# Side-chain choices in a minibinder against CheW

A surface that mixes oily side chains with charged groups and exposed backbone poses a double problem: a binder must shield the nonpolar parts from water while replacing the hydrogen bonds that buried polar groups lose. The site considered here, on the bacterial chemotaxis protein CheW, presented such a mixture across strands, loops and a short stretch of helix.

The CheW sequence: MSEKNFSSNEIQLVVFKLGREEYGIGILQVQEIKRMTDITRVPHTPEYIKGVMNLRGSVLPVIDLKKRLSLPPQDYTDDTRIIIVKVEDITVGMIVDAVSEVAAVDSDHIEPPQTVVGGIAADYLTGVGKAENRLLILLNVEAIIGIGIGADTVKAG

The starting minibinder, 92 residues long: GLLRYRVTIKIILIRKKGKVFVFVIVLAIRGGKIKQYVLRQLKFKGVKVPLPDGEMRNSESSEDVEVSEKDLLEELQKKLDEASEKVKKALQ

A model of the two together, with the target as the first chain:
């Protein structure tokens, strides 16, 4: 058993892969990470919506994150994972190619995205951070799921 | 003066290649926003947890705490120490 303390200037990220690149999202946004499971397709949804899954009796949408970010497709493997995130009261699964680790990044070493990074529009990014010798592309989970899932619910007038 | 915070303790377990990583996080929330948090990682080798390799699970508990803003960090550190000791006892 070993332990490690972190300073308040460090941000803990779940690090994952889409293709050859590494990405990060804040650990506080992550509820669960699961292996691939049965996903039921839902007709008439954007192509990046893989479908819905059952998580302990609750039904939640699942995003194909590579399609959401317009990245090249890849077949699922034994490393494929679903990262379950929560934004406000919305819970969504995101399919990723692999989950690498949890890494800390100094908040002072996060640069804001000013252009497209890795072919991804800056609207989907919160920044680019460096951990040791690794470049991590930090994703904006709210932007990824808040517009494309049920966030546009129209109230009946 | 004293402020009321919702203090949430999150225990996050991740299994990877025979090791169990546990992140113990104590959050102070006020007005729906995180005002302060503290975090500690614990790493265990060879422990048995019903969590498949490559998966992650969390649990949470919350309570309301009244504490001054200047004393908030110390209160969160105290809760982090207490929660960390419980995890160590549960997994060792």
């Amino acid at each position: 058993m070993s332990e490690k303390n972190f300073s308040s200037n460090e941000i803990q990220l779940v690090v994952f892969k889409l293709g050859r690149e590494e990405y990060g999202i804040g650990i506080l946004q992550v509820q669960e990470i699961k292996r691939m499971t049965d996903i039921t397709r839902v007709p008439h949804t954007p192509e990046y919506i893989k479908g819905v899954m059952n998580l302990r009796g609750s039904v939640l949408p699942v995003i194909d994150l590579k399609k959401r970010l317009s990245l090249p497709p890849q077949d699922y493997t034994d490393d494929t994972r679903i990262i379950i995130v929560k934004v406000e009261d919305i819970t969504v699964g995101m399919i990723v190619d692999a989950v690498s680790e949890v890494a800390a990044v100094d908040s002072d070493h996060i640069e804001p995205p000013q252009t497209v990074v890795g072919g991804i529009a800056a609207d989907y990014l919160t920044g680019v951070g460096k951990a040791e010798n690794r470049l991590l592309i930090l994703l904006n989970v709210e932007a990824i799921i808040g517009i494309g899932i049920g966030a546009d619910t129209v109230k009946a007038g | 003066g004293l402020l009321r915070y919702r203090v949430t303790i999150k225990i996050i377990l991740i299994r990877k290649k025979g090791k169990v990583f546990v992140f113990v996080i104590v959050l102070a929330i006020r007005g729906g926003k995180i005002k302060q948090y503290v975090l500690r990682q614990l790493k265990f080798k060879g422990v048995k947890v019903p969590l498949p390799d490559g998966e992650m699970r969390n649990s949470e508990s919350s309570e309301d705490v009244e504490v001054s803003e200047k004393d908030l960090l110390e209160e969160l550190q105290k809760k982090l120490d207490e929660a960390s000791e419980k995890v160590k006892k549960a997994l060792q």

All structures and binding effects described here came from prediction rather than measurement. Each design was compared with its parent sequence, meaning the best design up to that point.

## 1. Isoleucine 25 to tryptophan, methionine 56 to valine

Changing binder isoleucine 25 to tryptophan and methionine 56 to valine was predicted to be harmful. The positions lay in the binder's second and fourth strands. Neither the starting sequence nor this variant could be placed reliably on CheW, so contacts could not explain the result. Both substitutions were dropped.

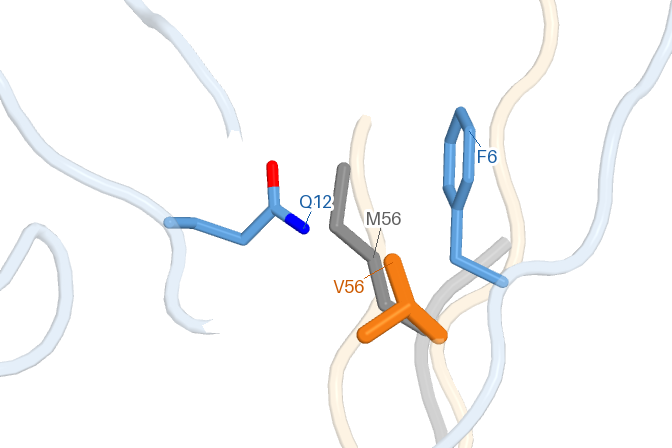
Methionine 56 to valine near CheW Phe6 and Gln12, with the old binder laid onto the new pose, the old side chain gray, the new one orange and target residues blue. Throughout, dashed lines are the polar contacts of just the one model drawn; the discussion ignores those that don't recur across predictions.

## 2. Leucine 42 to histidine, glutamate 55 to tryptophan, methionine 56 to phenylalanine

Together, leucine 42 to histidine in the binder's third strand and glutamate 55 to tryptophan and methionine 56 to phenylalanine in its fourth were predicted to destabilize the complex. All three introduced rings, but the binding geometry remained uncertain and none could be blamed individually. The parent sequence stood.

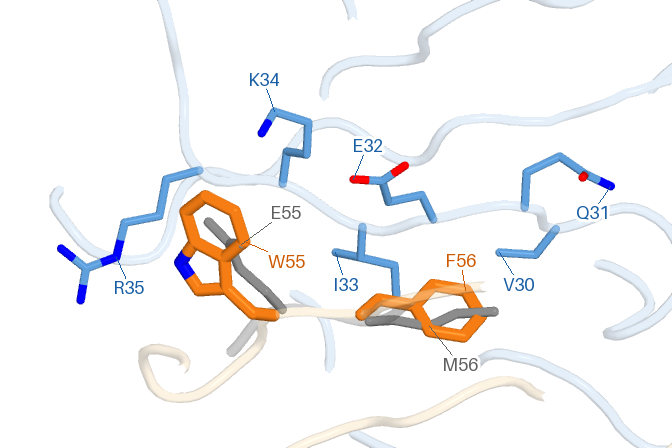
Methionine 56 to phenylalanine and glutamate 55 to tryptophan beside CheW Val30 through Arg35.

## 3. Isoleucine 25 to methionine

On its own, binder isoleucine 25 to methionine was predicted to be harmful and was discarded. Isoleucine branches close to the backbone, a shape that generally suits strands. Losing that shape may have mattered, although there was no dependable complex to inspect.

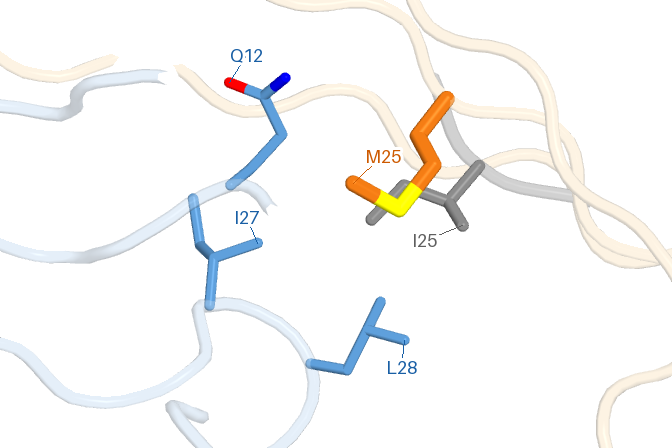
Isoleucine 25 to methionine with CheW Gln12, Ile27 and Leu28.

## 4. Phenylalanine 23 to proline

In the binder's second strand, phenylalanine 23 to proline was predicted to destabilize the complex and was not kept. Proline lacks a backbone amide hydrogen and often disrupts sheets. Either that or loss of the aromatic ring could have contributed, but the binder's placement was unresolved.

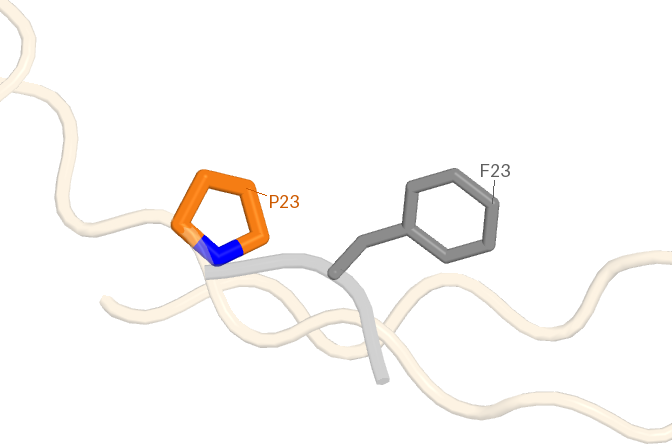
Phenylalanine 23 to proline, with the old binder laid onto the new pose and no CheW residue near enough to draw.

## 5. Phenylalanine 23 to methionine

Binder phenylalanine 23 to methionine was predicted to be harmful, so Phe23 stayed. Methionine has an ordinary backbone, which suggested that the ring itself was useful here. No trustworthy contacts were available to support that inference.

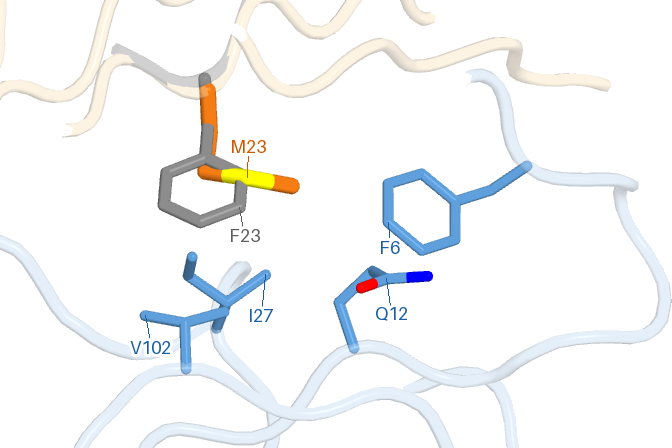
Phenylalanine 23 to methionine among CheW Phe6, Gln12, Ile27 and Val102.

## 6. Glutamine 41 to phenylalanine

Changing glutamine 41 to phenylalanine in the binder's third strand was predicted to destabilize the complex. A polar amide became a bulky nonpolar ring, but without a settled orientation on CheW the cause remained open. The substitution was set aside.

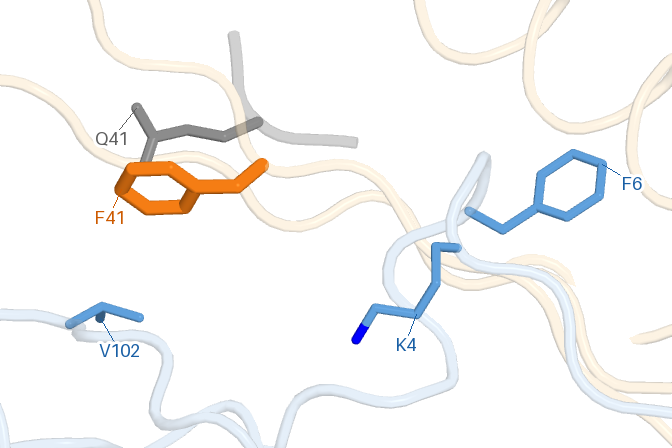
Glutamine 41 to phenylalanine near CheW Lys4, Phe6 and Val102.

## 7. Glutamine 41 to aspartate

At the same binder position, glutamine 41 to aspartate was predicted to be harmful. Glutamine thus outranked both a short acid and a large aromatic, for reasons the uncertain geometry could not reveal. The starting sequence remained the parent.

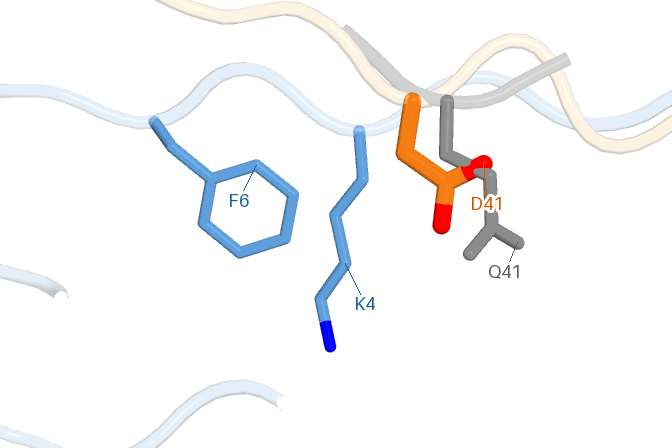
Glutamine 41 to aspartate beside CheW Lys4 and Phe6.

## 8. Leucine 27 to phenylalanine, isoleucine 34 to valine, tyrosine 37 to lysine

With binder leucine 27 to phenylalanine, isoleucine 34 to valine and tyrosine 37 to lysine, the modelled interface improved. The binder now took a credible position on its target. Its second-strand Phe27 rested against CheW Leu28, while in its third strand Lys37 hydrogen-bonded to CheW Gln12 and Val34 made no consistent target contact. Either new interaction might have helped, but this design could not separate them. All three substitutions were carried forward.

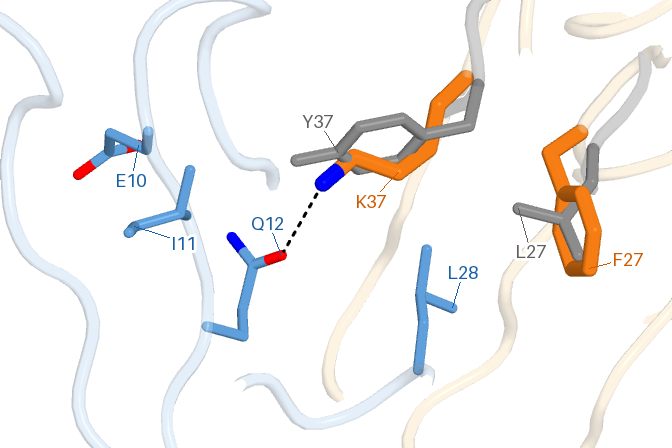
Tyrosine 37 to lysine and leucine 27 to phenylalanine with CheW Glu10, Ile11, Gln12 and Leu28.

## 9. Isoleucine 14 to phenylalanine

Isoleucine 14 to phenylalanine, in the binder's first strand, was predicted to be helpful and was retained. The isoleucine had made no lasting contact, whereas the ring reached CheW Val99 and Glu101. This added packing apparently outweighed two losses: a backbone hydrogen bond from binder Asp53 to CheW Arg35, and contact between binder Met56 and CheW Val30.

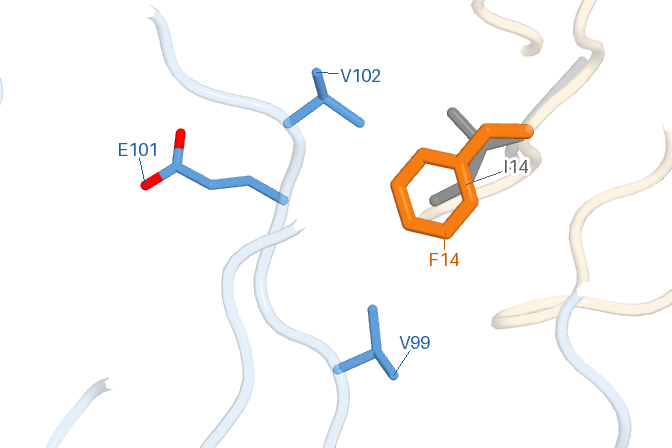
Isoleucine 14 to phenylalanine beside CheW Val99, Glu101 and Val102.

## 10. Leucine 39 to alanine

Trimming leucine 39 to alanine in the binder's third strand was predicted to stabilize the complex. Leucine had touched CheW Phe6 and Gln12. Alanine kept only the Phe6 contact but added a hydrogen bond between their backbones, perhaps because its small size let the chains approach.

Elsewhere, binder Phe23 met CheW Phe6, and binder Lys37 bonded to the backbone of CheW Glu10. Binder Lys10 lost its bond to the CheW Val30 backbone, and binder Phe27 left CheW Leu28. Ala39 joined the parent sequence.

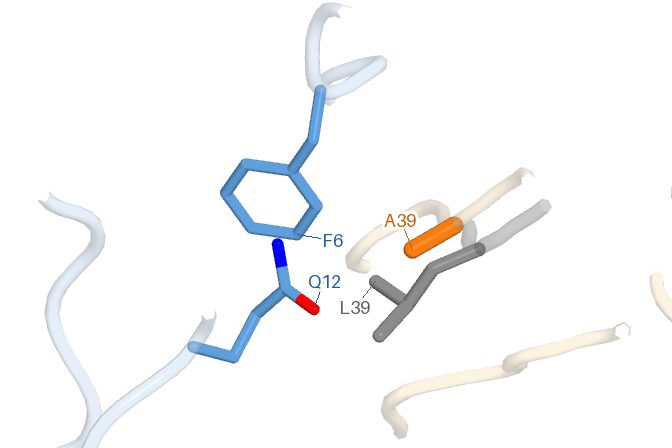
Leucine 39 to alanine with CheW Phe6 and Gln12.

## 11. Lysine 43 to valine

Lysine 43 to valine in the binder's third strand was predicted to be harmless but brought no clear gain, so lysine stayed. Both residues made the same main-chain hydrogen bond with CheW Ser2. Such a bond needs no particular side chain, which probably explained the tolerance.

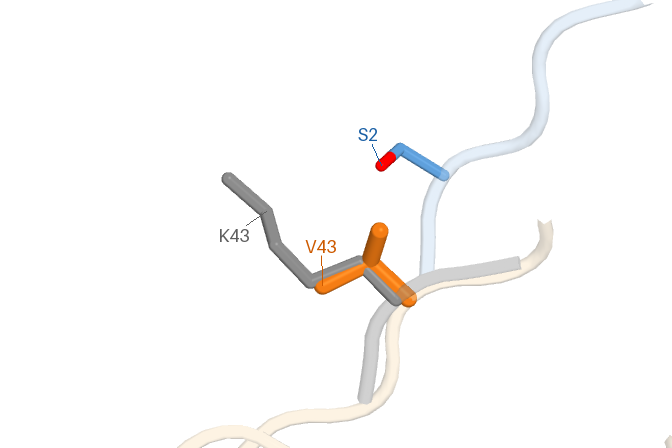
Lysine 43 to valine beside CheW Ser2.

## 12. Isoleucine 12 to phenylalanine

After the substitution of binder isoleucine 12 to phenylalanine, the modelled interface improved greatly. From the first strand, isoleucine had contacted only CheW Ile27, while phenylalanine covered both Ile27 and Leu28. The broader ring probably shielded more of this nonpolar helical patch from water. This design became the parent sequence.

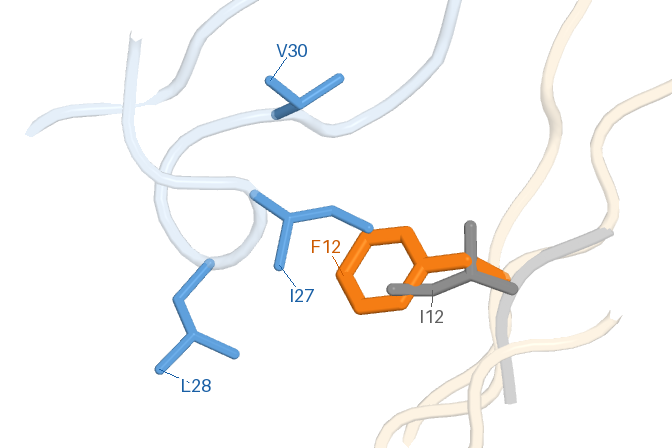
Isoleucine 12 to phenylalanine with CheW Ile27, Leu28 and Val30.

## 13. Lysine 43 to valine

Repeated in the binder carrying Phe12, lysine 43 to valine left the modelled interface about as favorable as before. The backbone bond with CheW Ser2 persisted. Binder Arg40 gained packing and a salt bridge with CheW Glu3, showing that extra contacts need not bring a predicted benefit. The substitution was not adopted.

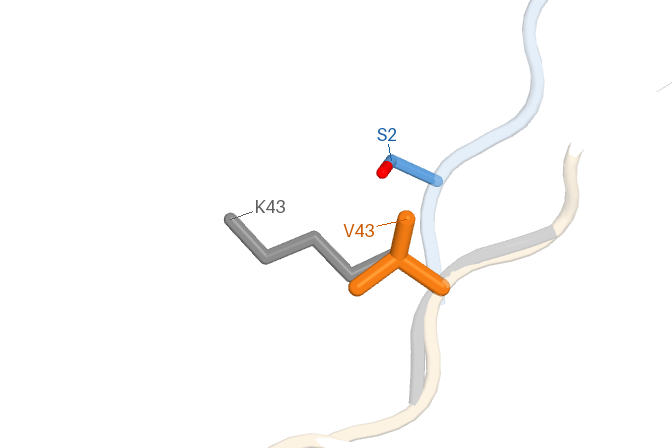
Lysine 43 to valine next to CheW Ser2.

## 14. Lysine 37 to alanine

Binder lysine 37 to alanine was predicted to destabilize the complex severely. Lysine had hydrogen-bonded to CheW Gln12 and the backbone of Glu10, and without it the binder could no longer be positioned with confidence. Its long, amine-tipped side chain probably acted as a polar anchor, a role that neither alanine nor the original tyrosine appeared to fill. Lys37 was kept.

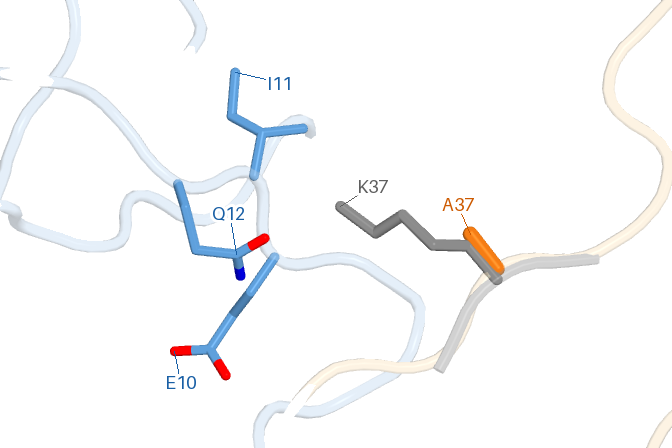
Lysine 37 to alanine near CheW Glu10, Ile11 and Gln12, with the variant laid onto the parent's pose.

## 15. Proline 52 to aspartate, asparagine 58 to serine

Proline 52 to aspartate in a binder loop and asparagine 58 to serine in the fourth strand were jointly predicted to be helpful. Aspartate preserved proline's contact with CheW Arg35 and added a salt bridge to that positive side chain. Asparagine had lain against CheW Gln31 and bonded to the backbones of Val30 and Gln31. Serine bonded only to the Gln31 backbone, now also through its own main chain.

Binder Phe14 additionally reached CheW Val102. Charge pairing and backbone pairing were both plausible contributors, and the substitutions went forward together.

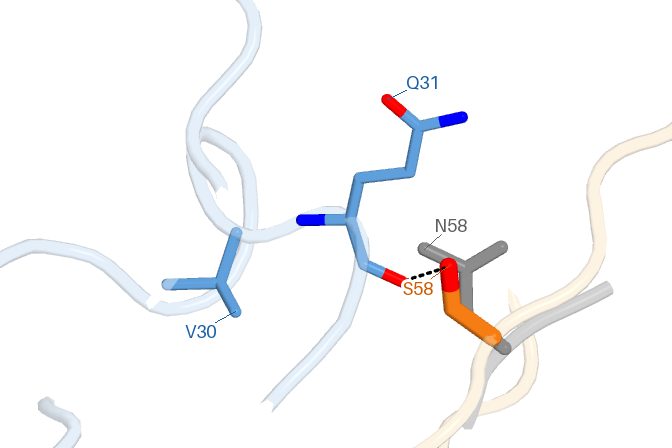
Asparagine 58 to serine beside CheW Val30 and Gln31.

## 16. Methionine 56 to threonine

With binder methionine 56 to threonine, the modelled interface deteriorated sharply. Methionine had nestled among CheW Val14, Ile27 and Ile33. Threonine kept the packing and backbone pairing with Ile33, and added a hydrogen bond there, but seemed too short to reach the other two.

Binder Phe12 also lost CheW Leu28, and binder Lys16 lost CheW Ser100. New contacts from binder Lys10 to CheW Ile27, Leu28 and Val30 evidently did not compensate, and Met56 stayed.

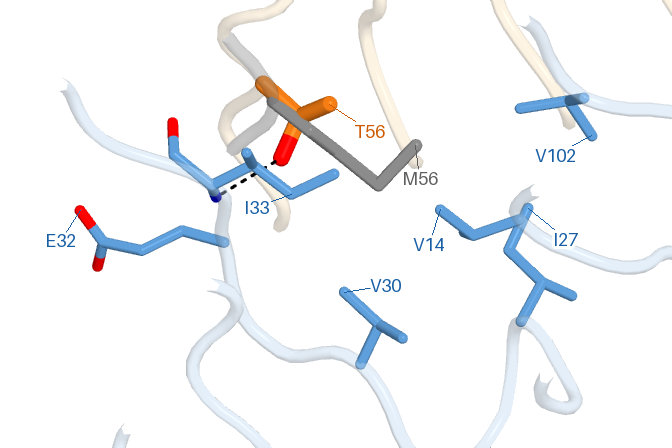
Methionine 56 to threonine among CheW Val14, Ile27, Val30, Glu32, Ile33 and Val102.

## 17. Phenylalanine 12 to valine, phenylalanine 14 to histidine

Changing binder phenylalanine 12 to valine and phenylalanine 14 to histidine was predicted to be harmful. Valine reached CheW Ile27 but not Leu28, while histidine lost CheW Val99 and only grazed Glu101 and Val102. Binder Met56 parted from CheW Ile27, although binder Lys10 gained contacts with CheW Ile27, Leu28 and Val30. Reduced nonpolar coverage was the likely cost, consistent with designs 9 and 12. Both phenylalanines were retained.

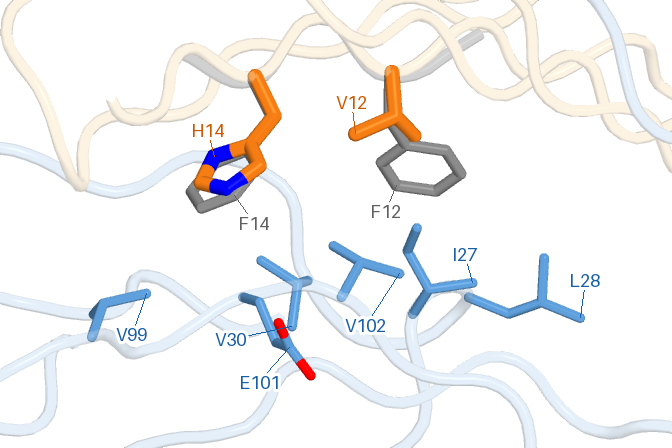
Phenylalanine 14 to histidine and phenylalanine 12 to valine with CheW Ile27, Leu28, Val30, Val99, Glu101 and Val102.

## 18. Isoleucine 25 to threonine, phenylalanine 44 to tyrosine, glycine 54 to histidine

When binder isoleucine 25 to threonine, phenylalanine 44 to tyrosine and glycine 54 to histidine were combined, the modelled interface deteriorated. Thr25 and Tyr44 kept their predecessors' contacts with CheW Leu28 and Met1, respectively. In the fourth strand, glycine had only brushed CheW Ile33, Arg81 and Val99, whereas histidine made backbone-mediated hydrogen bonds with Arg81 and Val99.

Binder Lys16 traded its bond to the CheW Val99 backbone and its packing against Ser100 for a bond to the Ser100 backbone. Binder Glu55 lost packing against CheW Arg35, and binder Arg40 gained a salt bridge with CheW Glu3. These mixed changes identified no single cause, and the design was dropped.

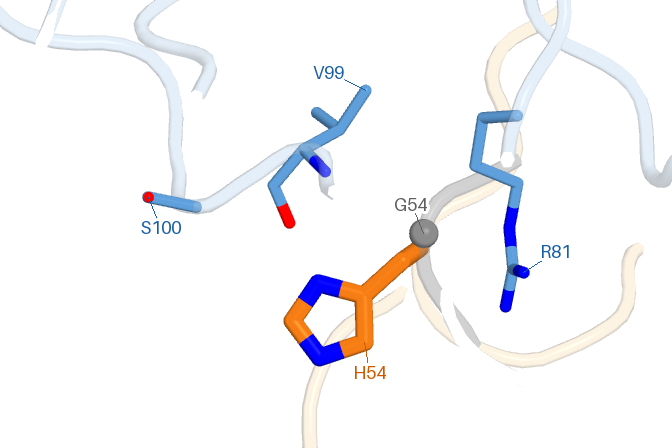
Glycine 54 to histidine near CheW Arg81, Val99 and Ser100.

## The best design

Design 15 ranked highest overall, with predicted binding far better than that of the starting sequence. It differed from the start by Phe12, Phe14, Phe27, Val34, Lys37, Ala39, Asp52 and Ser58.

Its sequence: GLLRYRVTIKIFLFRKKGKVFVFVIVFAIRGGKVKQKVARQLKFKGVKVPLDDGEMRSSESSEDVEVSEKDLLEELQKKLDEASEKVKKALQ

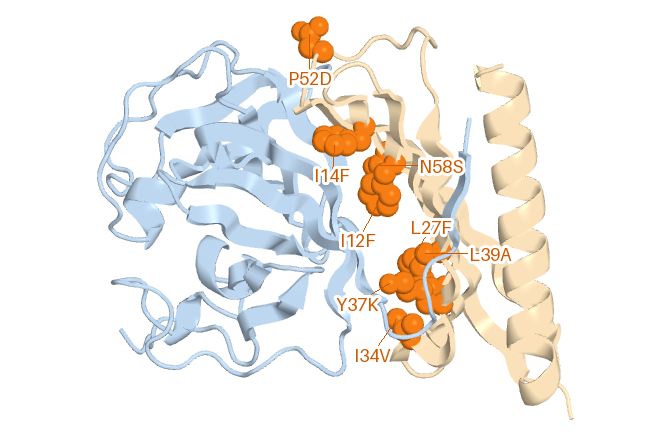
The whole final complex, with CheW pale blue, the binder pale orange and side chains that differ from the start as orange spheres.

## What CheW wants from a binder

The predictions favored nonpolar side chains with enough reach to cover the target's oily patches. Binder Phe12 spanned CheW Ile27 and Leu28, binder Phe14 lay across CheW Val99, Glu101 and Val102, and the flexible binder Met56 extended to CheW Val14, Ile27 and Ile33. Binder Phe23 and Ile25 added further packing.

Around these, the predictions favored a long hydrogen-bond donor at binder position 37 and a small residue at 39. Binder Ala39, Gln41 and Lys43 paired through their backbones with CheW Phe6, Lys4 and Ser2, and position 43 also tolerated valine. An acid at binder position 52, facing CheW Arg35, and serine at binder position 58 were favored as a pair.

The changes most strongly disfavored were removing the binder's Lys37 side chain and replacing its Met56 with a short polar residue. The predictions also argued against smaller or more polar residues at binder positions 12 and 14 and, without a clear structural explanation, against the replacements tried at 23, 25 and 41.